The target is a bacterial plasmid stabilization protein.

Target sequence: MKVIFTEEARQDLFAIGDYIAGDNPRRALTFVNELQAHCVSIGDFPESSPLLSRHEETKIRRAVHGSYAIFYVGGLEAVIILRVLNSSMNYERFLFEE

Starting minibinder sequence: NKLIELADEIIEVLEELMDDDDDDKDDKDQEKLEALIEFAYEIKDEEEENEDDEYAEAFLILIKIILRILKKFIPDEKYNKLMDKYDEAESS

Structure prediction before any mutation:
């Protein structure tokens, strides 16, 4: 299944890489590459991750990647990556208020 | 393919920086440049093998990170020219 990134998800990925690159450019590139590959792999098994607790009606799912979470929805023809956030963040603010 | 053309230009810039005979360049700067060129080649190779649009979007994110890191090693004018090409590739 095709995987589509929202503009917000692309900005999230860039910000993660930019933050890491301040300390370690190689790690920034390898980590973002791994994280993007995980996002793309969701297209093979879109229902493998659980729905957000207390927000099941949104159909948003959360996949875990280290200290980060990938938030996505499965459509009929594509998986849409909504956000990629550090697990310490209040994801409800970024998903529902912005 | 604008993404491949941009990767080629980035590689060219990196090779010039690495050929600048590392007189005053420290080991950390050299390692950073080596990481950038390795990923630029990897992106180019993958894009040449893979014609799916979804991989192009992911590669553009990596290229943007490469350009952000490269900014500190090149004059602003050269960085701006590369970013103009990035914008063209992204908008296509």
């Amino acid at each position: 299944m095709k995987v589509i990134f929202t503009e917000e998800a692309r900005q999230d990925l860039f910000a993660i890489g930019d933050y890491i690159a301040g300390d370690n450019p190689r790690r920034a590139l390898t980590f973002v590459n791994e994280l993007q590959a995980h996002c793309v792999s969701i297209g093979d098994f879109p229902e493998s991750s659980p729905l957000l607790s207390r927000h099941e009606e949104t159909k948003i799912r959360r996949a875990v990647h280290g200290s980060y979470a990938i938030f996505y929805v499965g459509g009929l023809e594509a998986v849409i990556i909504l956000r990629v956030l550090n697990s310490s963040m209040n994801y409800e603010r970024f998903l529902f208020e912005e | 393919n604008k993404l491949i053309e941009l990767a080629d230009e980035i590689i060219e810039v990196l090779e010039e920086l690495m050929d600048d005979d590392d007189d005053d360049k420290d080991d950390k700067d050299q390692e950073k440049l080596e990481a950038l060129i390795e990923f630029a080649y990897e992106i180019k190779d993958e894009e040449e093998e893979n014609e799916d649009d979804e991989y192009a979007e992911a590669f553009l994110i990596l290229i943007k990170i490469i350009l952000r890191i490269l900014k500190k090693f090149i004059p602003d004018e050269k960085y701006n020219k590369l970013m103009d090409k990035y914008d063209e590739a992204e908008s296509s």

The structures and outcomes described here are all computed predictions, and none was tested in an experiment.

## Trial 1: Ile61Ala/Leu62Gln

After Ile61Ala/Leu62Gln, the binder was predicted to hold the target far more loosely than the starting design did. On the binder's third helix, Ile61 had rested against target Arg10, Leu13 and Gln36, and Leu62 against Val32 and Asn33. The variant could not be placed reliably, so lost hydrophobic contact is only a plausible explanation.

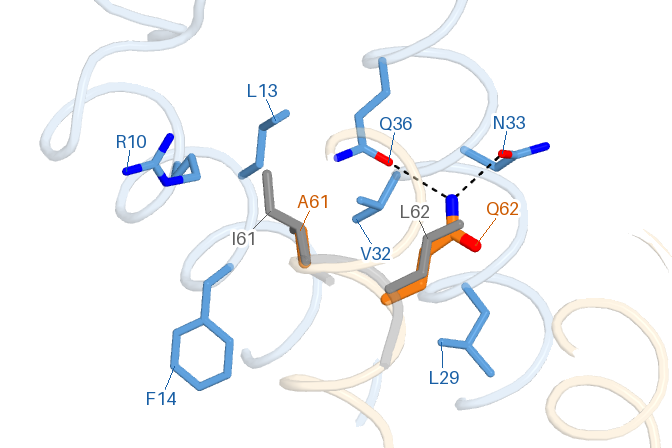
Ile61Ala/Leu62Gln, with old side chains gray, new ones orange, and target residues including Leu13, Val32 and Gln36 blue. These views use one predicted model apiece and draw its polar contacts as dashes; some don't hold up in repeat predictions, and the text doesn't count them.

## Trial 2: Glu57Gln/Leu62Lys

Glu57Gln/Leu62Lys produced much weaker predicted binding. Binder position 57, also on helix 3, traded its salt bridge with target Arg10 for a hydrogen bond. Lys62 hydrogen-bonded to target Asn33 but left Val32, and binder Tyr55 lost target Val40. Charged lysine probably suits the nonpolar Val32 poorly.

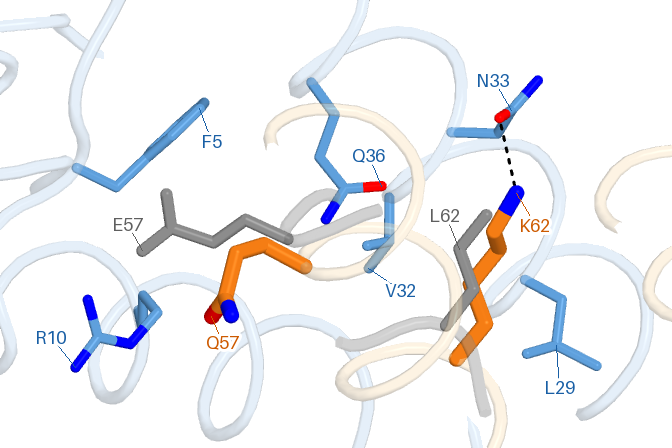
Glu57Gln/Leu62Lys with target Phe5, Arg10, Val32 and Asn33.

## Trial 3: Glu57Val/Ile61Met

The Glu57Val/Ile61Met variant was one to drop, with far worse computed binding. Val57 touched target Arg10 but could not pair with its charge. Met61 shifted from target Leu13 and Gln36 toward Phe14, and binder Ala58 lost its backbone hydrogen bond to Gln36.

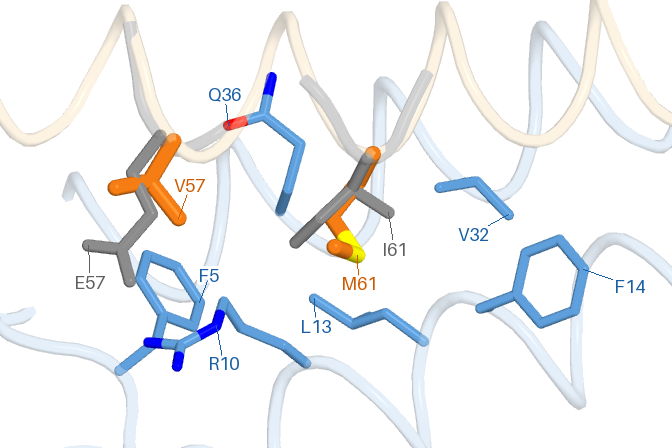
Glu57Val/Ile61Met with target Arg10, Leu13, Phe14 and Gln36.

## Trial 4: Glu31Asp/Glu38Ile

With Glu31Asp/Glu38Ile, the modelled grip was looser than the running best's. On binder helix 2, position 31 only grazed target Arg26 before and after. The likelier cause was position 38, where uncharged isoleucine gave up a salt bridge to that arginine.

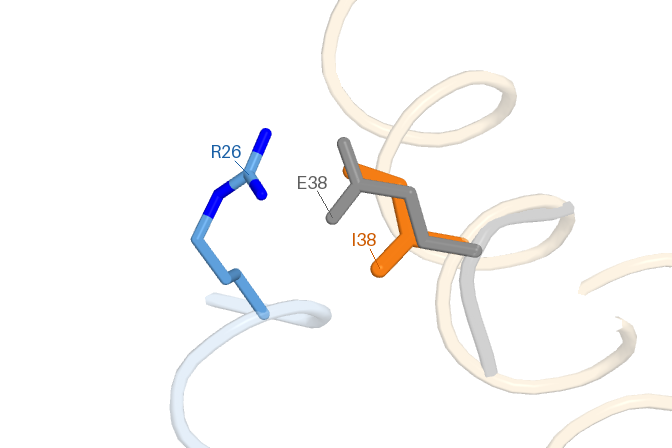
Glu38Ile with target Arg26.

## Trial 5: Ile61Tyr/Ile65Tyr

Ile61Tyr/Ile65Tyr led to far weaker predicted binding. Binder Ile65 had nestled among target Phe14, Gly17, Leu29 and Val32, one helical turn from Ile61. Two bulky tyrosines may have crowded this surface, but there was no dependable structure to check.

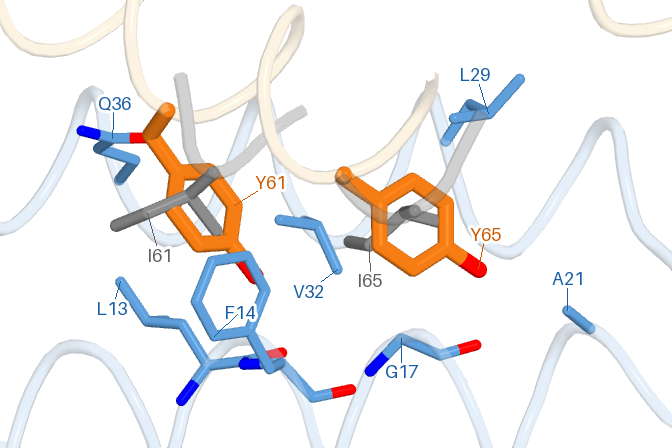
Ile61Tyr/Ile65Tyr with target Leu13, Phe14, Gly17 and Leu29.

## Trial 6: Glu57Asp/Ile69Phe

The Glu57Asp/Ile69Phe variant was set aside, as it was expected to bind worse. Asp57 preserved the salt bridge to target Arg10. Further along helix 3, Ile69 had met target Ala21 and Pro25, whereas Phe69 met only Pro25. The ring may have fitted awkwardly, though neither swap was tested alone.

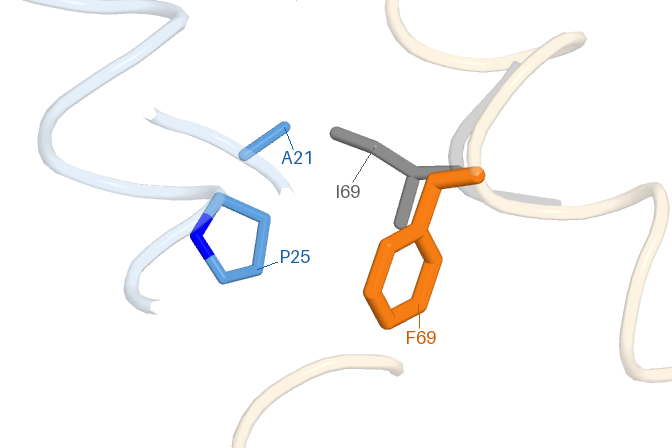
Ile69Phe with target Ala21 and Pro25.

## Trial 7: Ala58Ile/Leu62Asn

After Ala58Ile/Leu62Asn, the computed hold was far looser than the running best's. Ile58 lay against target Val40, losing alanine's contact and backbone hydrogen bond with Gln36. Polar Asn62 hardly reached target Val32 and Asn33. A new salt bridge from binder Asp53 to target Lys2 evidently did not compensate, and contacts with target Thr30 and Gly17 also slipped.

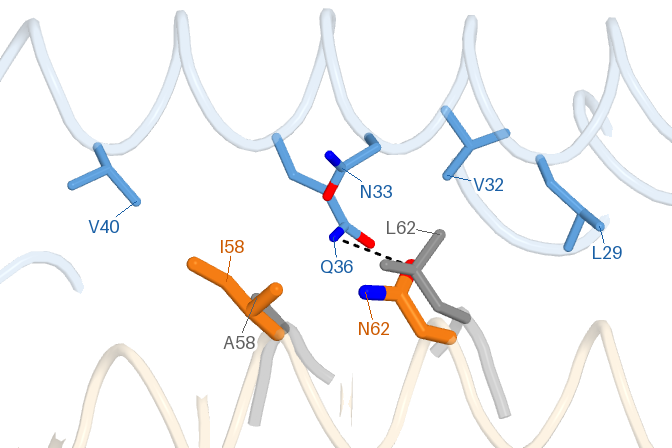
Ala58Ile/Leu62Asn with target Val32, Asn33, Gln36 and Val40.

## Trial 8: Ala35Trp/Ile69Met

Ala35Trp/Ile69Met gave much weaker modelled binding. Trp35, on helix 2, stayed against target Arg26, Met69 kept Pro25 but left Ala21, and both reached Leu29. Meanwhile binder Phe39 lost target Thr30 and binder Ile65 lost Gly17, suggesting that the new side chains disturbed their neighbors' fit.

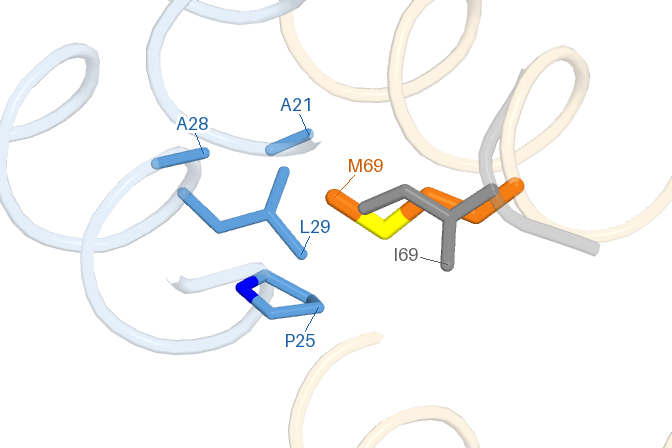
Ile69Met with target Ala21, Pro25 and Leu29.

## Trial 9: Glu57Gln

The Glu57Gln variant was a keeper: predicted to bind better, it became the running best. In place of the salt bridge to target Arg10, Gln57 lay against target Phe5 and hydrogen-bonded to its backbone. An amide can both donate and accept hydrogen bonds, which may suit this strand. The result also pointed to Leu62Lys as the problem in trial 2.

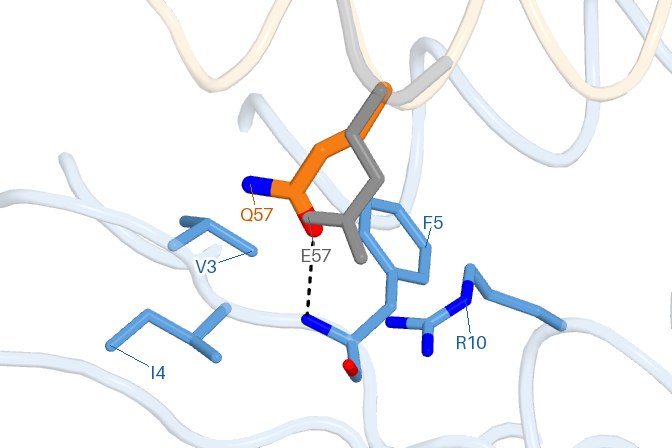
Glu57Gln with target Val3, Ile4, Phe5 and Arg10.

## Trial 10: Glu34Gly/Glu38Ile

After Glu34Gly/Glu38Ile, the binder was expected to hold on more loosely than the new running best. Neither new residue kept steady contact with the target, so the Arg26 salt bridge vanished, and binder Gln57 also let go of target Phe5. Glycine may additionally have destabilized helix 2.

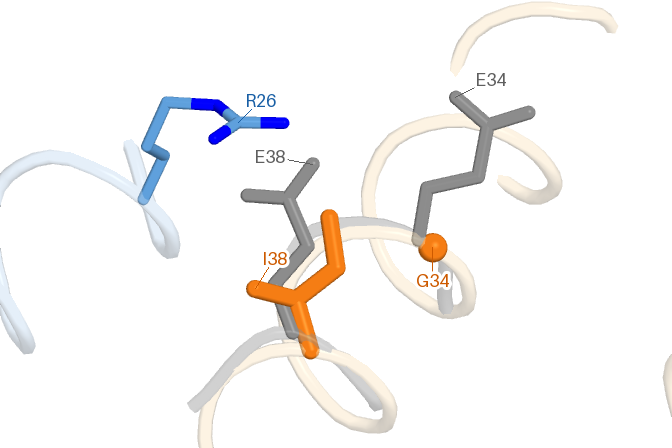
Glu34Gly/Glu38Ile with target Arg26.

## Trial 11: Lys32Phe

Lys32Phe produced far weaker computed binding. This helix 2 position leaned on target Pro25 with either side chain. The cost seems to have been indirect: binder Glu38 lost its salt bridge to target Arg26, which instead hydrogen-bonded to the backbone of binder Glu31.

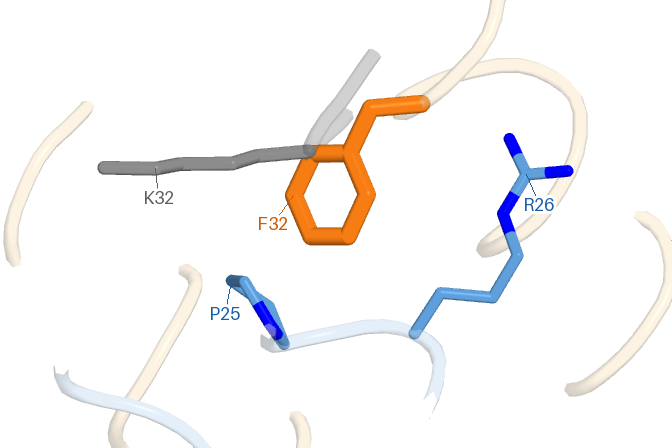
Lys32Phe with target Pro25 and Arg26.

## Trial 12: Ala35Val/Glu54Thr

The Ala35Val/Glu54Thr variant was kept as the running best, with better predicted binding. Val35 stayed against target Arg26. On helix 3, Thr54 retained glutamate's contact with target Val40 and its hydrogen bond to the Val3 backbone, and now also nestled against Val3, plausibly helped by its methyl group. Binder Glu90, on helix 4, gained a salt bridge to target Arg10. Either swap could have driven the improvement.

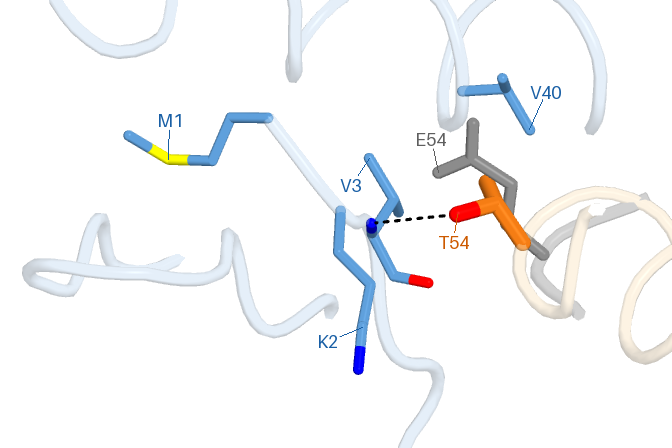
Glu54Thr with target Lys2, Val3 and Val40.

## Trial 13: Glu49Pro/Arg68Ser

With Glu49Pro/Arg68Ser, the modelled hold was looser than the running best's. Ser68, on helix 3, still touched target Phe14 but reduced arginine's salt bridge with Asp18 to a hydrogen bond. Binder position 49 had no lasting target contact either way, although proline could have strained helix 2.

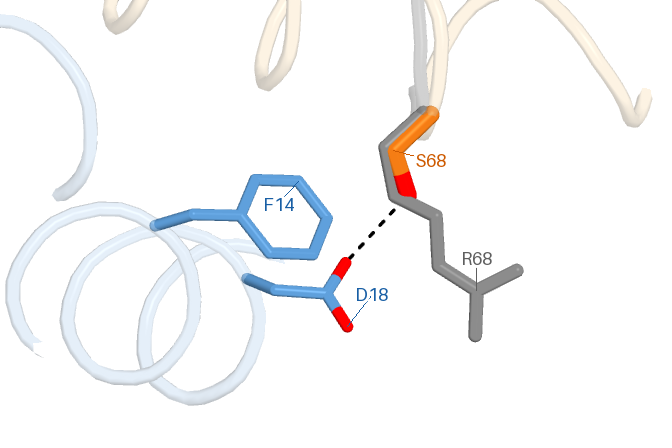
Arg68Ser with target Phe14 and Asp18.

## Trial 14: Glu38Lys/Leu62Asn

Glu38Lys/Leu62Asn resulted in much weaker predicted binding. Lys38 put a positive charge beside target Arg26, turning attraction into likely repulsion. Asn62 exchanged leucine's packing for a hydrogen bond to target Gln36, while binder Ala58 lost Gln36 and binder Phe39 lost Thr30. Both swaps may have hurt.

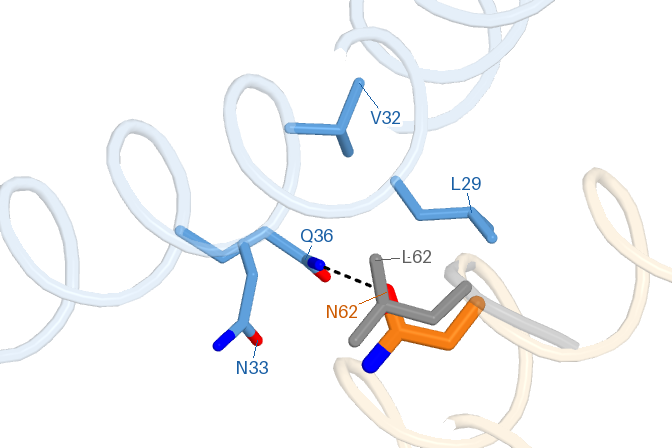
Leu62Asn with target Leu29, Val32, Asn33 and Gln36.

## Trial 15: Val35Gly/Ile69Trp

The Val35Gly/Ile69Trp variant was dropped for worse computed binding. Gly35 offered target Arg26 a backbone hydrogen bond in place of side-chain contact, and Trp69 still reached Ala21 and Pro25. Binder Leu36 gained target Pro25 and Leu29, but binder Gln57 came away from Phe5 and Arg68 sat less snugly against Asp18. The size changes may have shifted how the binder sat.

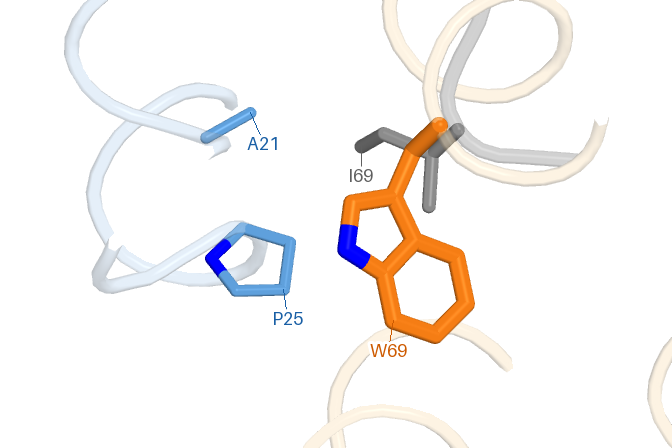
Ile69Trp with target Ala21 and Pro25.

## Trial 16: Ile61Thr/Ile69Val

After Ile61Thr/Ile69Val, the binder was predicted to hold on more tightly than the running best, and both swaps were kept. Thr61 stayed with target Leu13 and Gln36, exchanged Arg10 for Phe14, and added a hydrogen bond to Gln36. Threonine branches like isoleucine but carries a hydroxyl, which may suit this partly polar patch. The smaller Val69 kept target Pro25 but not Ala21, and binder Leu62 gained target Leu29. The two swaps' contributions could not be separated.

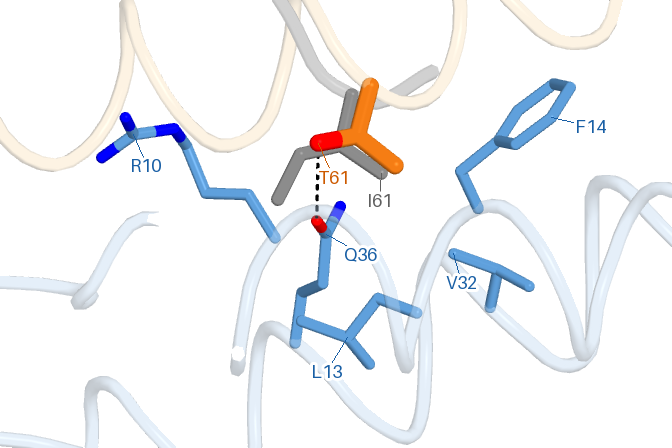
Ile61Thr with target Arg10, Leu13, Phe14 and Gln36.

## What the predictions favor

The best design carried Ala35Val/Glu54Thr/Glu57Gln/Ile61Thr/Ile69Val. It had a confidently modelled interface and far better predicted binding than the start.

Final sequence: NKLIELADEIIEVLEELMDDDDDDKDDKDQEKLEVLIEFAYEIKDEEEENEDDTYAQAFLTLIKIILRVLKKFIPDEKYNKLMDKYDEAESS

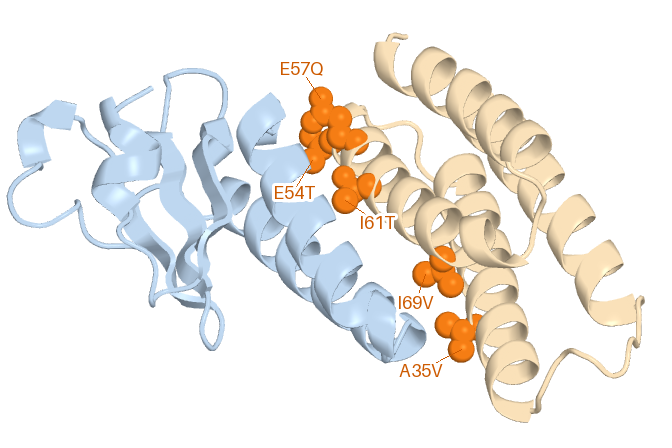
The final complex, with the target pale blue, the binder pale orange and side chains that differ from the start as orange spheres.

The predictions favor a hydrophobic center on binder helix 3, with Leu62, Ile65 and Ile66 gathered around target Leu29, Val32 and Phe14, supported by Phe39 from helix 2. Around it, they favor complementary charges: binder Glu38 for target Arg26, and binder Arg68 for target Asp18.

Neutral polar side chains appear to suit the target's strand and its Gln36. The clearest case is binder Gln57 at target Phe5, since Thr54 at Val3 and Thr61 at Gln36 each arrived with another swap. Compact nonpolar residues such as valine appear to suit binder positions 35 and 69, as alanine does 58.

The predictions argue against polar or charged residues at binder position 62, removing the acid at 38, phenylalanine at 32, and bulky or long side chains at 35, 61, 65 and 69, though most of that evidence comes from paired swaps.